User: The target is a winged helix-turn-helix domain-containing protein from Burkholderiales, possibly just one domain of it. Where does the 63-residue minibinder sit on it?

Target sequence: MAKKKATTRAAALKQILVQIPGNDSASQRQRALTAMQTLGSVTTFELMRHLDVYDPRPRIFELRHHHGHSIKTVTRVEQTEAGVPHRVGVYLLEVAQ

Starting binder sequence: RRIDEEEFFADFEEFLYRQLVAAAGGSESPLLTPEVERIITRAYAAAGRIFDELVRLEEEAEQ

Here is the predicted structure of the unmutated complex.
Amino acid sequence: MAKKKATTRAAALKQILVQIPGNDSASQRQRALTAMQTLGSVTTFELMRHLDVYDPRPRIFELRHHHGHSIKTVTRVEQTEAGVPHRVGVYLLEVAQ
Amino acid sequence: RRIDEEEFFADFEEFLYRQLVAAAGGSESPLLTPEVERIITRAYAAAGRIFDELVRLEEEAEQ
Repeated sequence: MAKKKATTRAAALKQILVQIPGNDSASQRQRALTAMQTLGSVTTFELMRHLDVYDPRPRIFELRHHHGHSIKTVTRVEQTEAGVPHRVGVYLLEVAQ
Repeated sequence: RRIDEEEFFADFEEFLYRQLVAAAGGSESPLLTPEVERIITRAYAAAGRIFDELVRLEEEAEQ
């Protein structure tokens, strides 16, 4: 069985961009939503670098408030040995009640 | 330290939504027109610049 966790995530992100091309806000929202639905979560880095969602916060705002999706934002903090915190945002789609 | 990024943007998101609802005349969700999308995008860009400056002020006040 081939190792698939890292390549599966990267492949899924690439496929989302292929299936939902375009640079308009609607396409960006759909890519973000699809990534959360398919992968359980998506990071701000993945949105910017792999899904062409350059500024994720406005798109997440729109998904929350105009499309009614329950999206949780989690911030992970990683520190280097230099002690500089490196914040990584993660968006997760919560199960609606 | 005093300024928390997640808290700042959670407060900003709530503020922005209230302002959009008020501009649309009430408690209804505003329509997501291209103009509203531009407002949201520009508002977050401005909030990001404000956040960065507040962090700078806090760092300066520490030393």

Expert: The site centres on a helical stretch of the target that carries Arg57, Pro58, Arg59, Phe61, Glu62, Arg64, His65 and His66. Around it are the target's Ser25 and Arg29, also helical, and its strand residues Thr73, Thr75 and Arg87. The binder faces this surface with two helices and the loop between them. Each effect described here rests on a computed assessment of a modelled interface, so neither structures nor outcomes are measured. Every mutation is made on, and compared with, the best design so far, called the template.

User: What happens in the first round, when Glu5 in the binder's first helix goes to Ser?

Expert: Glu5 to Ser is predicted to be neutral. The glutamate forms salt bridges with the target's Arg57 and Arg87, whereas serine makes a hydrogen bond to Arg57. A small polar partner for that arginine may be enough here. The starting design remains the template.

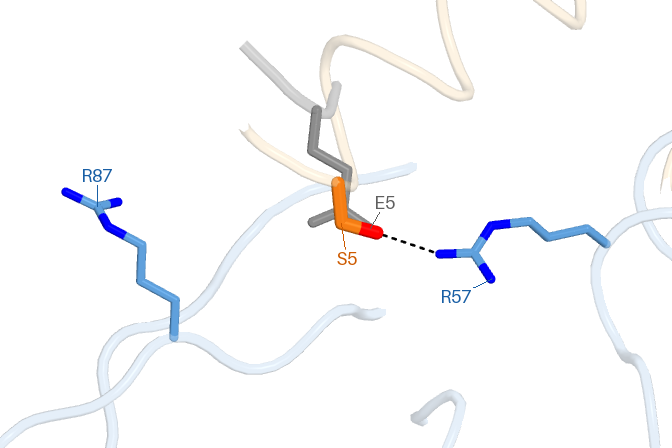
Binder Glu5 to Ser, with the old side chain in gray, the new one in orange, and target Arg57 and Arg87 in blue. Dashes in these pictures mark polar contacts in a single prediction; some don't hold up in repeat predictions, and the text doesn't count them.

User: What about Glu13 to Lys, further along that helix?

Expert: Predicted affinity decreases sharply with Glu13 to Lys. The glutamate lies against target Phe61, Arg64 and His65, with a salt bridge to Arg64 and a hydrogen bond to His65. The lysine variant cannot be placed reliably, so its contacts are unknown, but a positive charge beside Arg64 is a plausible liability.

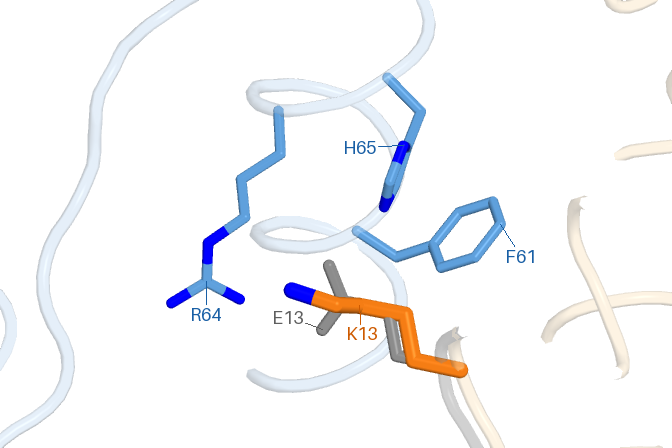
Binder Glu13 to Lys, overlaid on the template's pose, beside target Phe61, Arg64 and His65.

User: And Glu13 to Leu?

Expert: Glu13 to Leu is predicted to diminish binding greatly, again with no dependable model of the complex. Leucine is uncharged, so repulsion cannot account for both results. It can supply neither the salt bridge to target Arg64 nor the hydrogen bond to His65, which suggests that those polar contacts matter.

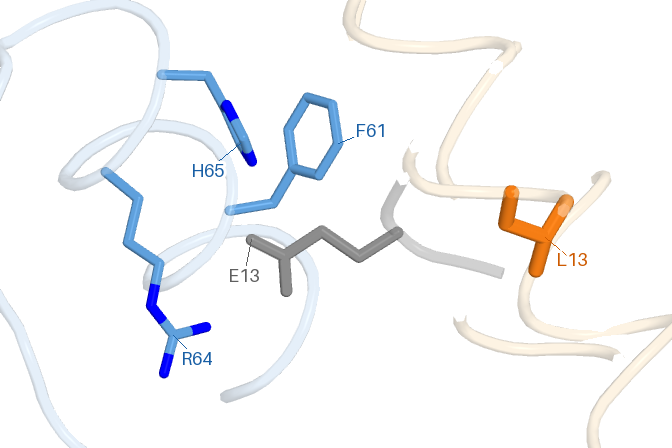
Binder Glu13 to Leu, superimposed on the template's pose, with target Phe61, Arg64 and His65.

User: How does Glu6 to Gln fare, also in the first helix?

Expert: Glu6 to Gln is predicted to boost binding, and this variant becomes the template. Glutamate only grazes the target's Thr73 and Thr75, and glutamine brushes the same pair plus Gly89. Meanwhile, binder Glu5 loses its salt bridge to target Arg87. A neutral amide may suit these strand residues better than a charge does, but the contacts do not really explain the gain.

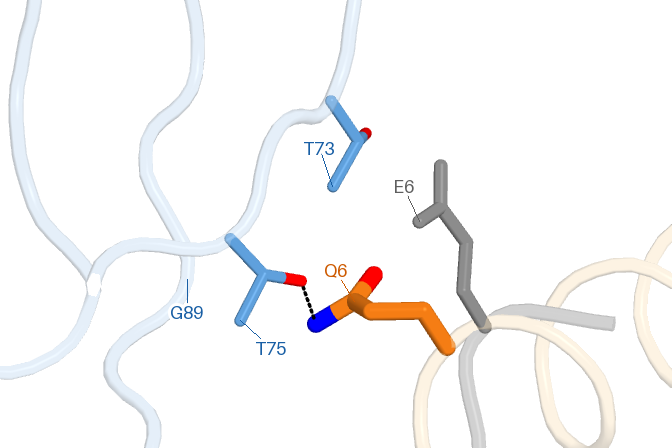
Binder Glu6 to Gln near target Thr73, Thr75 and Gly89.

User: With Gln6 in the binder, what does Glu5 to Lys do?

Expert: Glu5 to Lys is predicted to be deleterious. The salt bridge with target Arg57 gives way to two positive charges close together. Binder Gln6 gains a hydrogen bond to the backbone of target Thr73, but that apparently does not compensate.

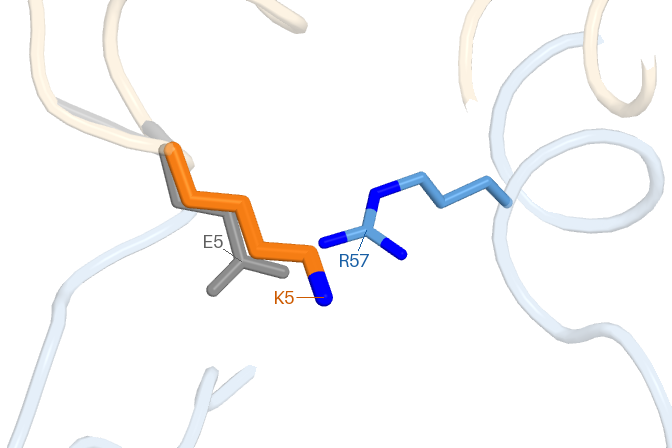
Binder Glu5 to Lys next to target Arg57.

User: What about Ile40 to Arg, in the binder's second helix?

Expert: Ile40 to Arg brings a large decrease in predicted affinity. Isoleucine nestles against target Pro58, Phe61 and Glu62. Arginine still reaches these and adds a salt bridge to Glu62, but its charge also comes close to target Arg59. The spot seems to prefer a compact hydrophobic group, even with an ion pair on offer.

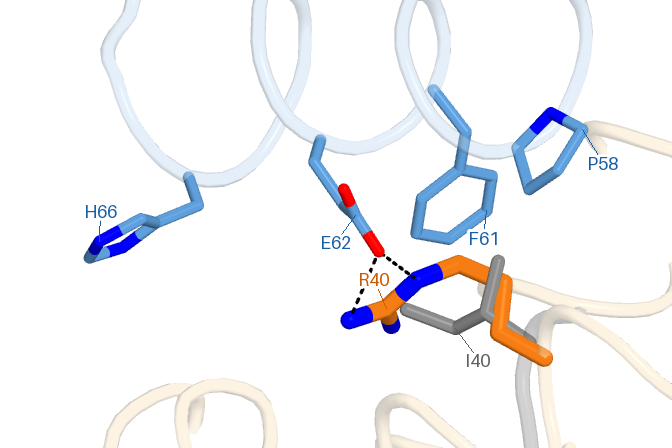
Binder Ile40 to Arg among target Pro58, Phe61, Glu62 and His66.

User: What is the effect of Glu5 to Leu?

Expert: Glu5 to Leu is predicted to diminish binding. Leucine gives up the salt bridge to target Arg57 and only skims that residue and Arg87. Taken with serine and lysine, this suggests that the position needs a side chain able to accept a hydrogen bond from the arginine. The template keeps Glu5.

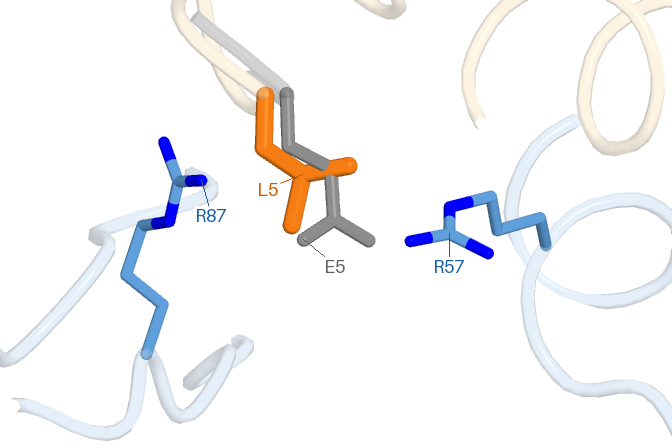
Binder Glu5 to Leu with target Arg57 and Arg87.

User: How does the round with Glu13 to Phe turn out?

Expert: Glu13 to Phe is predicted to be strongly deleterious. An aromatic ring could in principle stack against target Phe61 or His65, but no trustworthy arrangement of the complex emerges. Like leucine, phenylalanine lacks the polar group that glutamate offers to target Arg64 and His65.

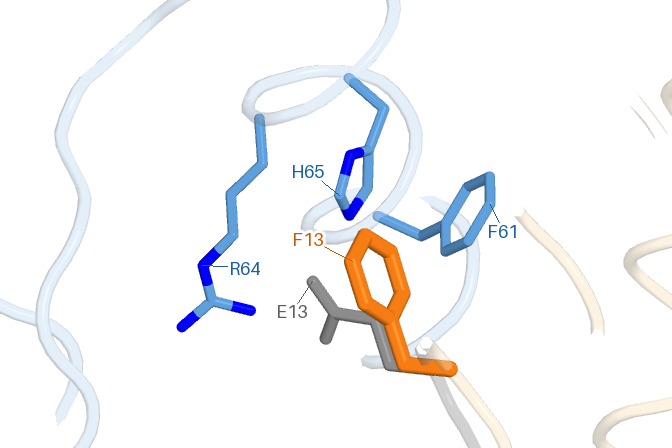
Binder Glu13 to Phe, laid over the template's pose, near target Phe61, Arg64 and His65.

User: And Phe9 to Gln, one turn earlier in the helix?

Expert: With Phe9 to Gln, predicted affinity decreases. The phenylalanine rests against target Arg57, a common pairing because aromatic rings interact well with arginine's flat, charged end. Glutamine makes only glancing contact there, and binder Glu5 also loses its salt bridge to Arg57. The likely cost is that this arginine is left poorly partnered.

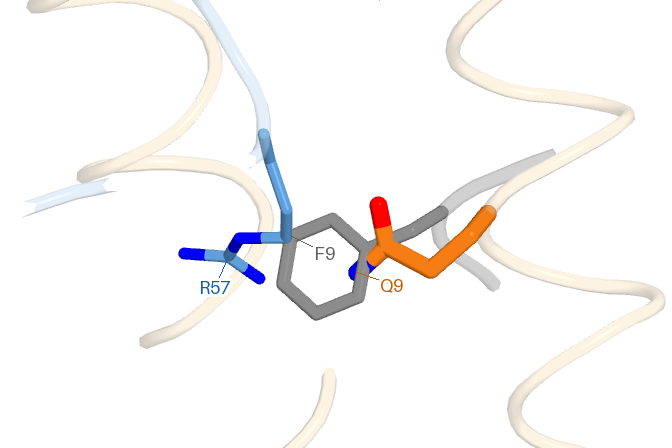
Binder Phe9 to Gln beside target Arg57.

User: What does Glu13 to Asn do?

Expert: Glu13 to Asn is predicted to diminish binding, though less severely than the earlier replacements here. Asparagine keeps contact with target Phe61 and the hydrogen bond to His65. It loses the salt bridge to Arg64 and the close fit against Arg64 and His65, while binder Glu5 no longer pairs with target Arg57. A small polar group seems to do only part of glutamate's job.

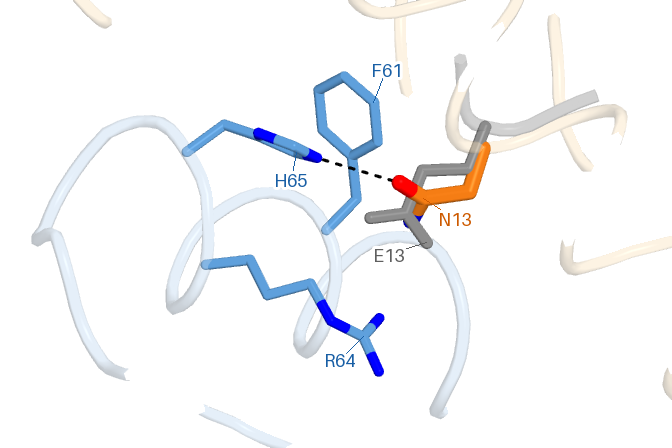
Binder Glu13 to Asn facing target Phe61, Arg64 and His65.

User: How about Ile40 to Tyr?

Expert: Predicted affinity decreases steeply for Ile40 to Tyr. The variant's position on the target is too uncertain to read contacts from. One possibility is that the large ring does not fit where isoleucine sits against target Pro58, Phe61 and Glu62.

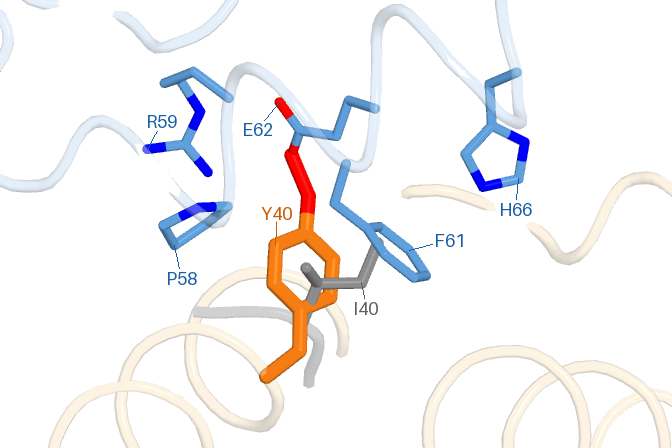
Binder Ile40 to Tyr, overlaid on the template's pose, with target Pro58, Arg59, Phe61, Glu62 and His66.

User: In the binder's loop, what happens with Ser29 to Ile?

Expert: Ser29 to Ile is predicted to be beneficial. Serine has only a faint contact with target His65, while isoleucine settles against the rings of target Phe61 and His66. The branched nonpolar side chain probably extends the hydrophobic cluster around Phe61. The template now carries both Gln6 and Ile29.

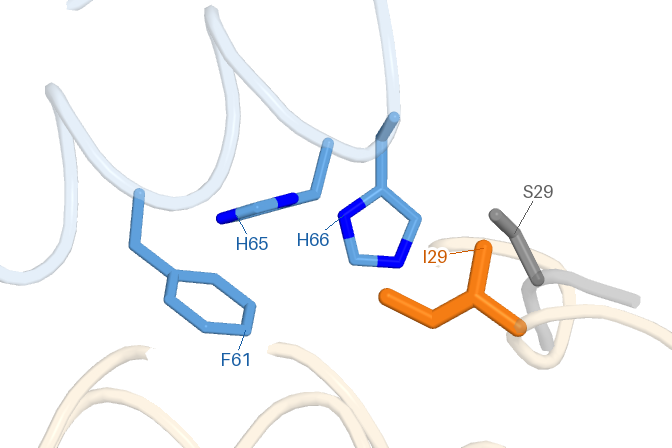
Binder Ser29 to Ile near target Phe61, His65 and His66.

User: What if that position then goes from Ile29 to Ala?

Expert: Ile29 to Ala decreases predicted affinity. Alanine still meets target His66 but no longer reaches Phe61, and binder Glu37 loses its close fit against target Ser25. As with serine, the side chain appears too short to span both rings, so Ile29 stays.

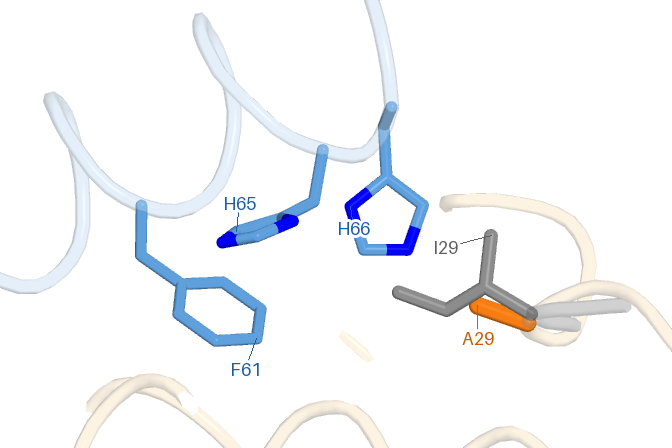
Binder Ile29 to Ala with target Phe61, His65 and His66.

User: How does Phe9 to Asp compare with the template?

Expert: Phe9 to Asp leaves predicted affinity about the same. A salt bridge to target Arg57 replaces the ring contact. Binder Tyr44 also gains a backbone hydrogen bond to that arginine, while binder Glu5 loses its salt bridge to it. It seems that either a ring or an acid can engage Arg57 from here, which glutamine hardly does. Phe9 is retained.

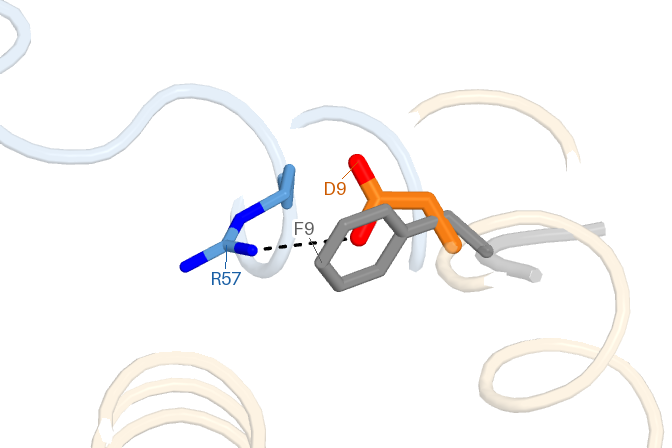
Binder Phe9 to Asp alongside target Arg57.

User: And Glu13 to Tyr?

Expert: Glu13 to Tyr is predicted to diminish binding substantially. Tyrosine touches target Phe61 and hydrogen bonds to His65, and binder Ile29 picks up contact with His65. However, glutamate's snug fit against His65 and its salt bridge to target Arg64 are gone. Asparagine keeps similar contacts at a smaller cost, so bulk may add to the penalty of losing the charge.

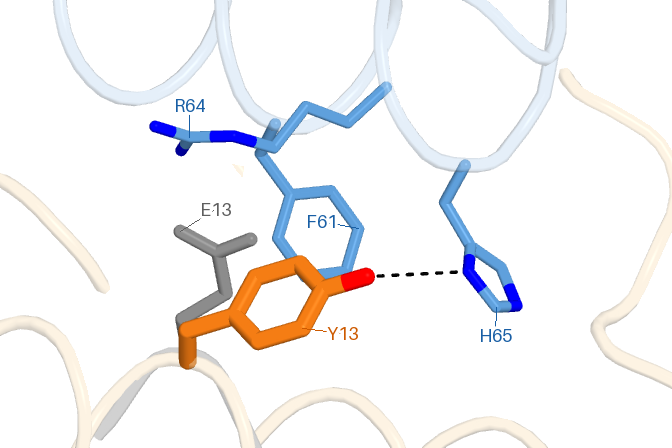
Binder Glu13 to Tyr beside target Phe61, Arg64 and His65.

User: What comes of Pro30 to Ser, in the loop?

Expert: Pro30 to Ser is predicted to be deleterious. Proline has a backbone hydrogen bond with target His66, whereas serine makes no consistent contact with the target. Binder Ile29 also slips off target Phe61, and binder Glu37 no longer rests against target Ser25. Proline restricts the backbone, so it may hold the loop in a shape that presents Ile29 well.

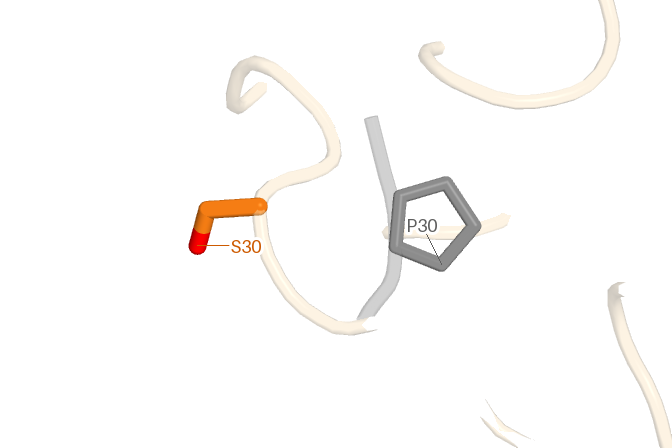
Binder Pro30 to Ser, with the old binder laid onto the new pose and no target residue near enough to draw.

User: What about Thr41 to Asp, in the second helix?

Expert: Thr41 to Asp is predicted to be neutral. A hydrogen bond to target Arg59 becomes a salt bridge, but the new negative charge also lies near target Glu62, and the two effects may cancel. Elsewhere, binder Ile29 gains contact with target His65, and binder Glu37 loses its packing against target Ser25. Thr41 remains in the template.

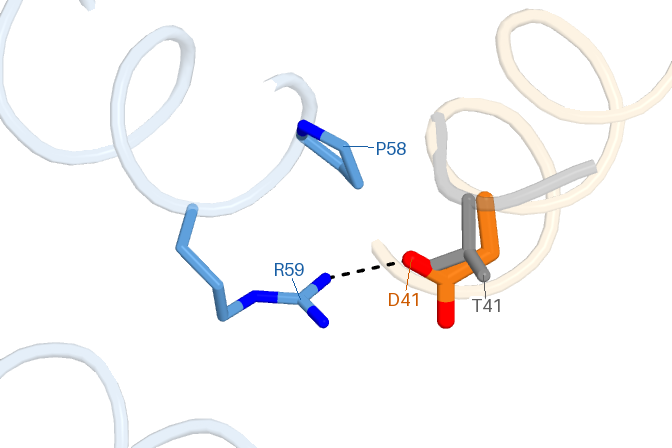
Binder Thr41 to Asp near target Pro58 and Arg59.

User: How does Leu32 to Val fare, back in the loop?

Expert: Leu32 to Val causes a large decrease in predicted affinity. Leucine lies across target Glu62 and His66, while the shorter valine reaches only His66. Binder Glu37 again loses its packing against target Ser25, though that also happens in the neutral Thr41 round. Since both side chains are hydrophobic, the difference probably lies in reach or shape.

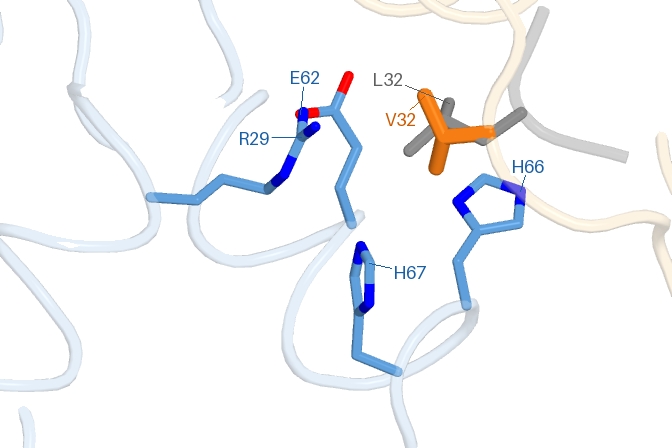
Binder Leu32 to Val among target Arg29, Glu62, His66 and His67.

User: What does Ile40 to Lys do?

Expert: Ile40 to Lys is predicted to be highly deleterious. Lysine keeps contact with target Phe61 and Glu62 and adds a hydrogen bond to His66, but it leaves Pro58. The packing of binder Glu37 against target Ser25 is lost too. As with arginine, a new polar contact does not appear to make up for isoleucine's compact nonpolar fit.

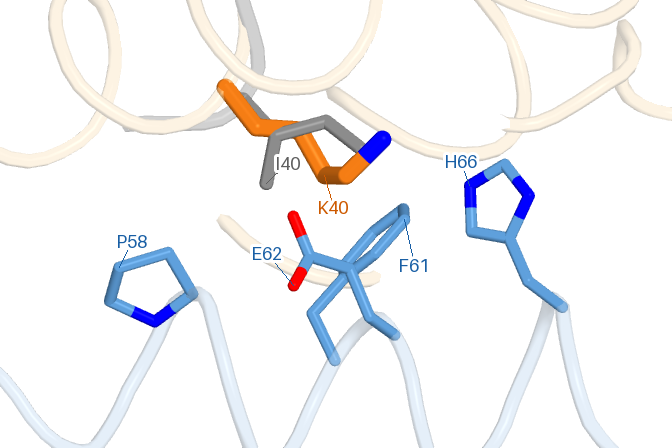
Binder Ile40 to Lys with target Pro58, Phe61, Glu62 and His66.

User: Which design ranks highest?

Expert: It is the template carrying Glu6 to Gln and Ser29 to Ile. Its predicted binding is far better than that of the starting design, and its interface is modelled with confidence. In this model, binder Gln6 hydrogen bonds to target Thr75 and the backbone of Thr73, which may help explain its benefit, although those bonds are not seen in the round that introduces it.

Final binder sequence: RRIDEQEFFADFEEFLYRQLVAAAGGSEIPLLTPEVERIITRAYAAAGRIFDELVRLEEEAEQ

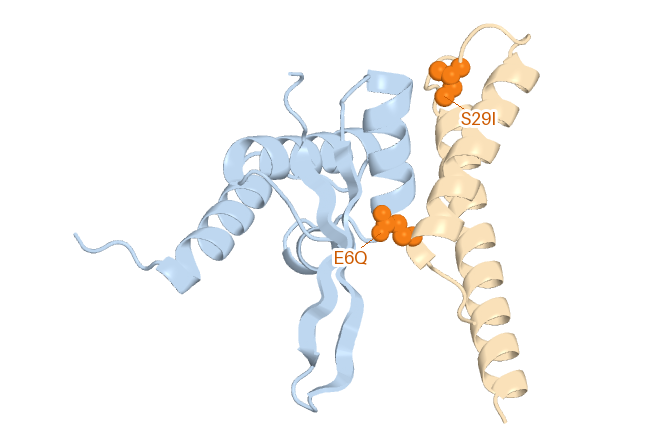
The whole final complex, with the target in pale blue, the binder in pale orange, and the side chains that differ from the start as orange spheres.

User: So what does this target want from a binder?

Expert: The predictions favor well-fitted hydrophobic side chains around the target's Pro58, Phe61 and His66. On the binder, that means compact Ile40, the reach of Ile29 and Leu32, and Pro30, which probably shapes the loop. Binder Leu16, Tyr17, Leu20 and Tyr44 also surround target Phe61, though no round tests them.

Around that core, the predictions favor partners for the target's arginines. Binder Glu13, paired with target Arg64 and His65, outranks every replacement tried. Facing target Arg57, binder position 5 accepts Glu or Ser, and position 9 accepts Phe or Asp. Binder position 41 takes Thr or Asp beside target Arg59, and position 6 does better with Gln than Glu near the target's threonines.

The changes to avoid in the binder, by these predictions, are losing the acid at position 13, placing a positive charge or a bulky ring at 40, shortening 29 or 32, and putting Ser at 30, Gln at 9, or Lys or Leu at 5.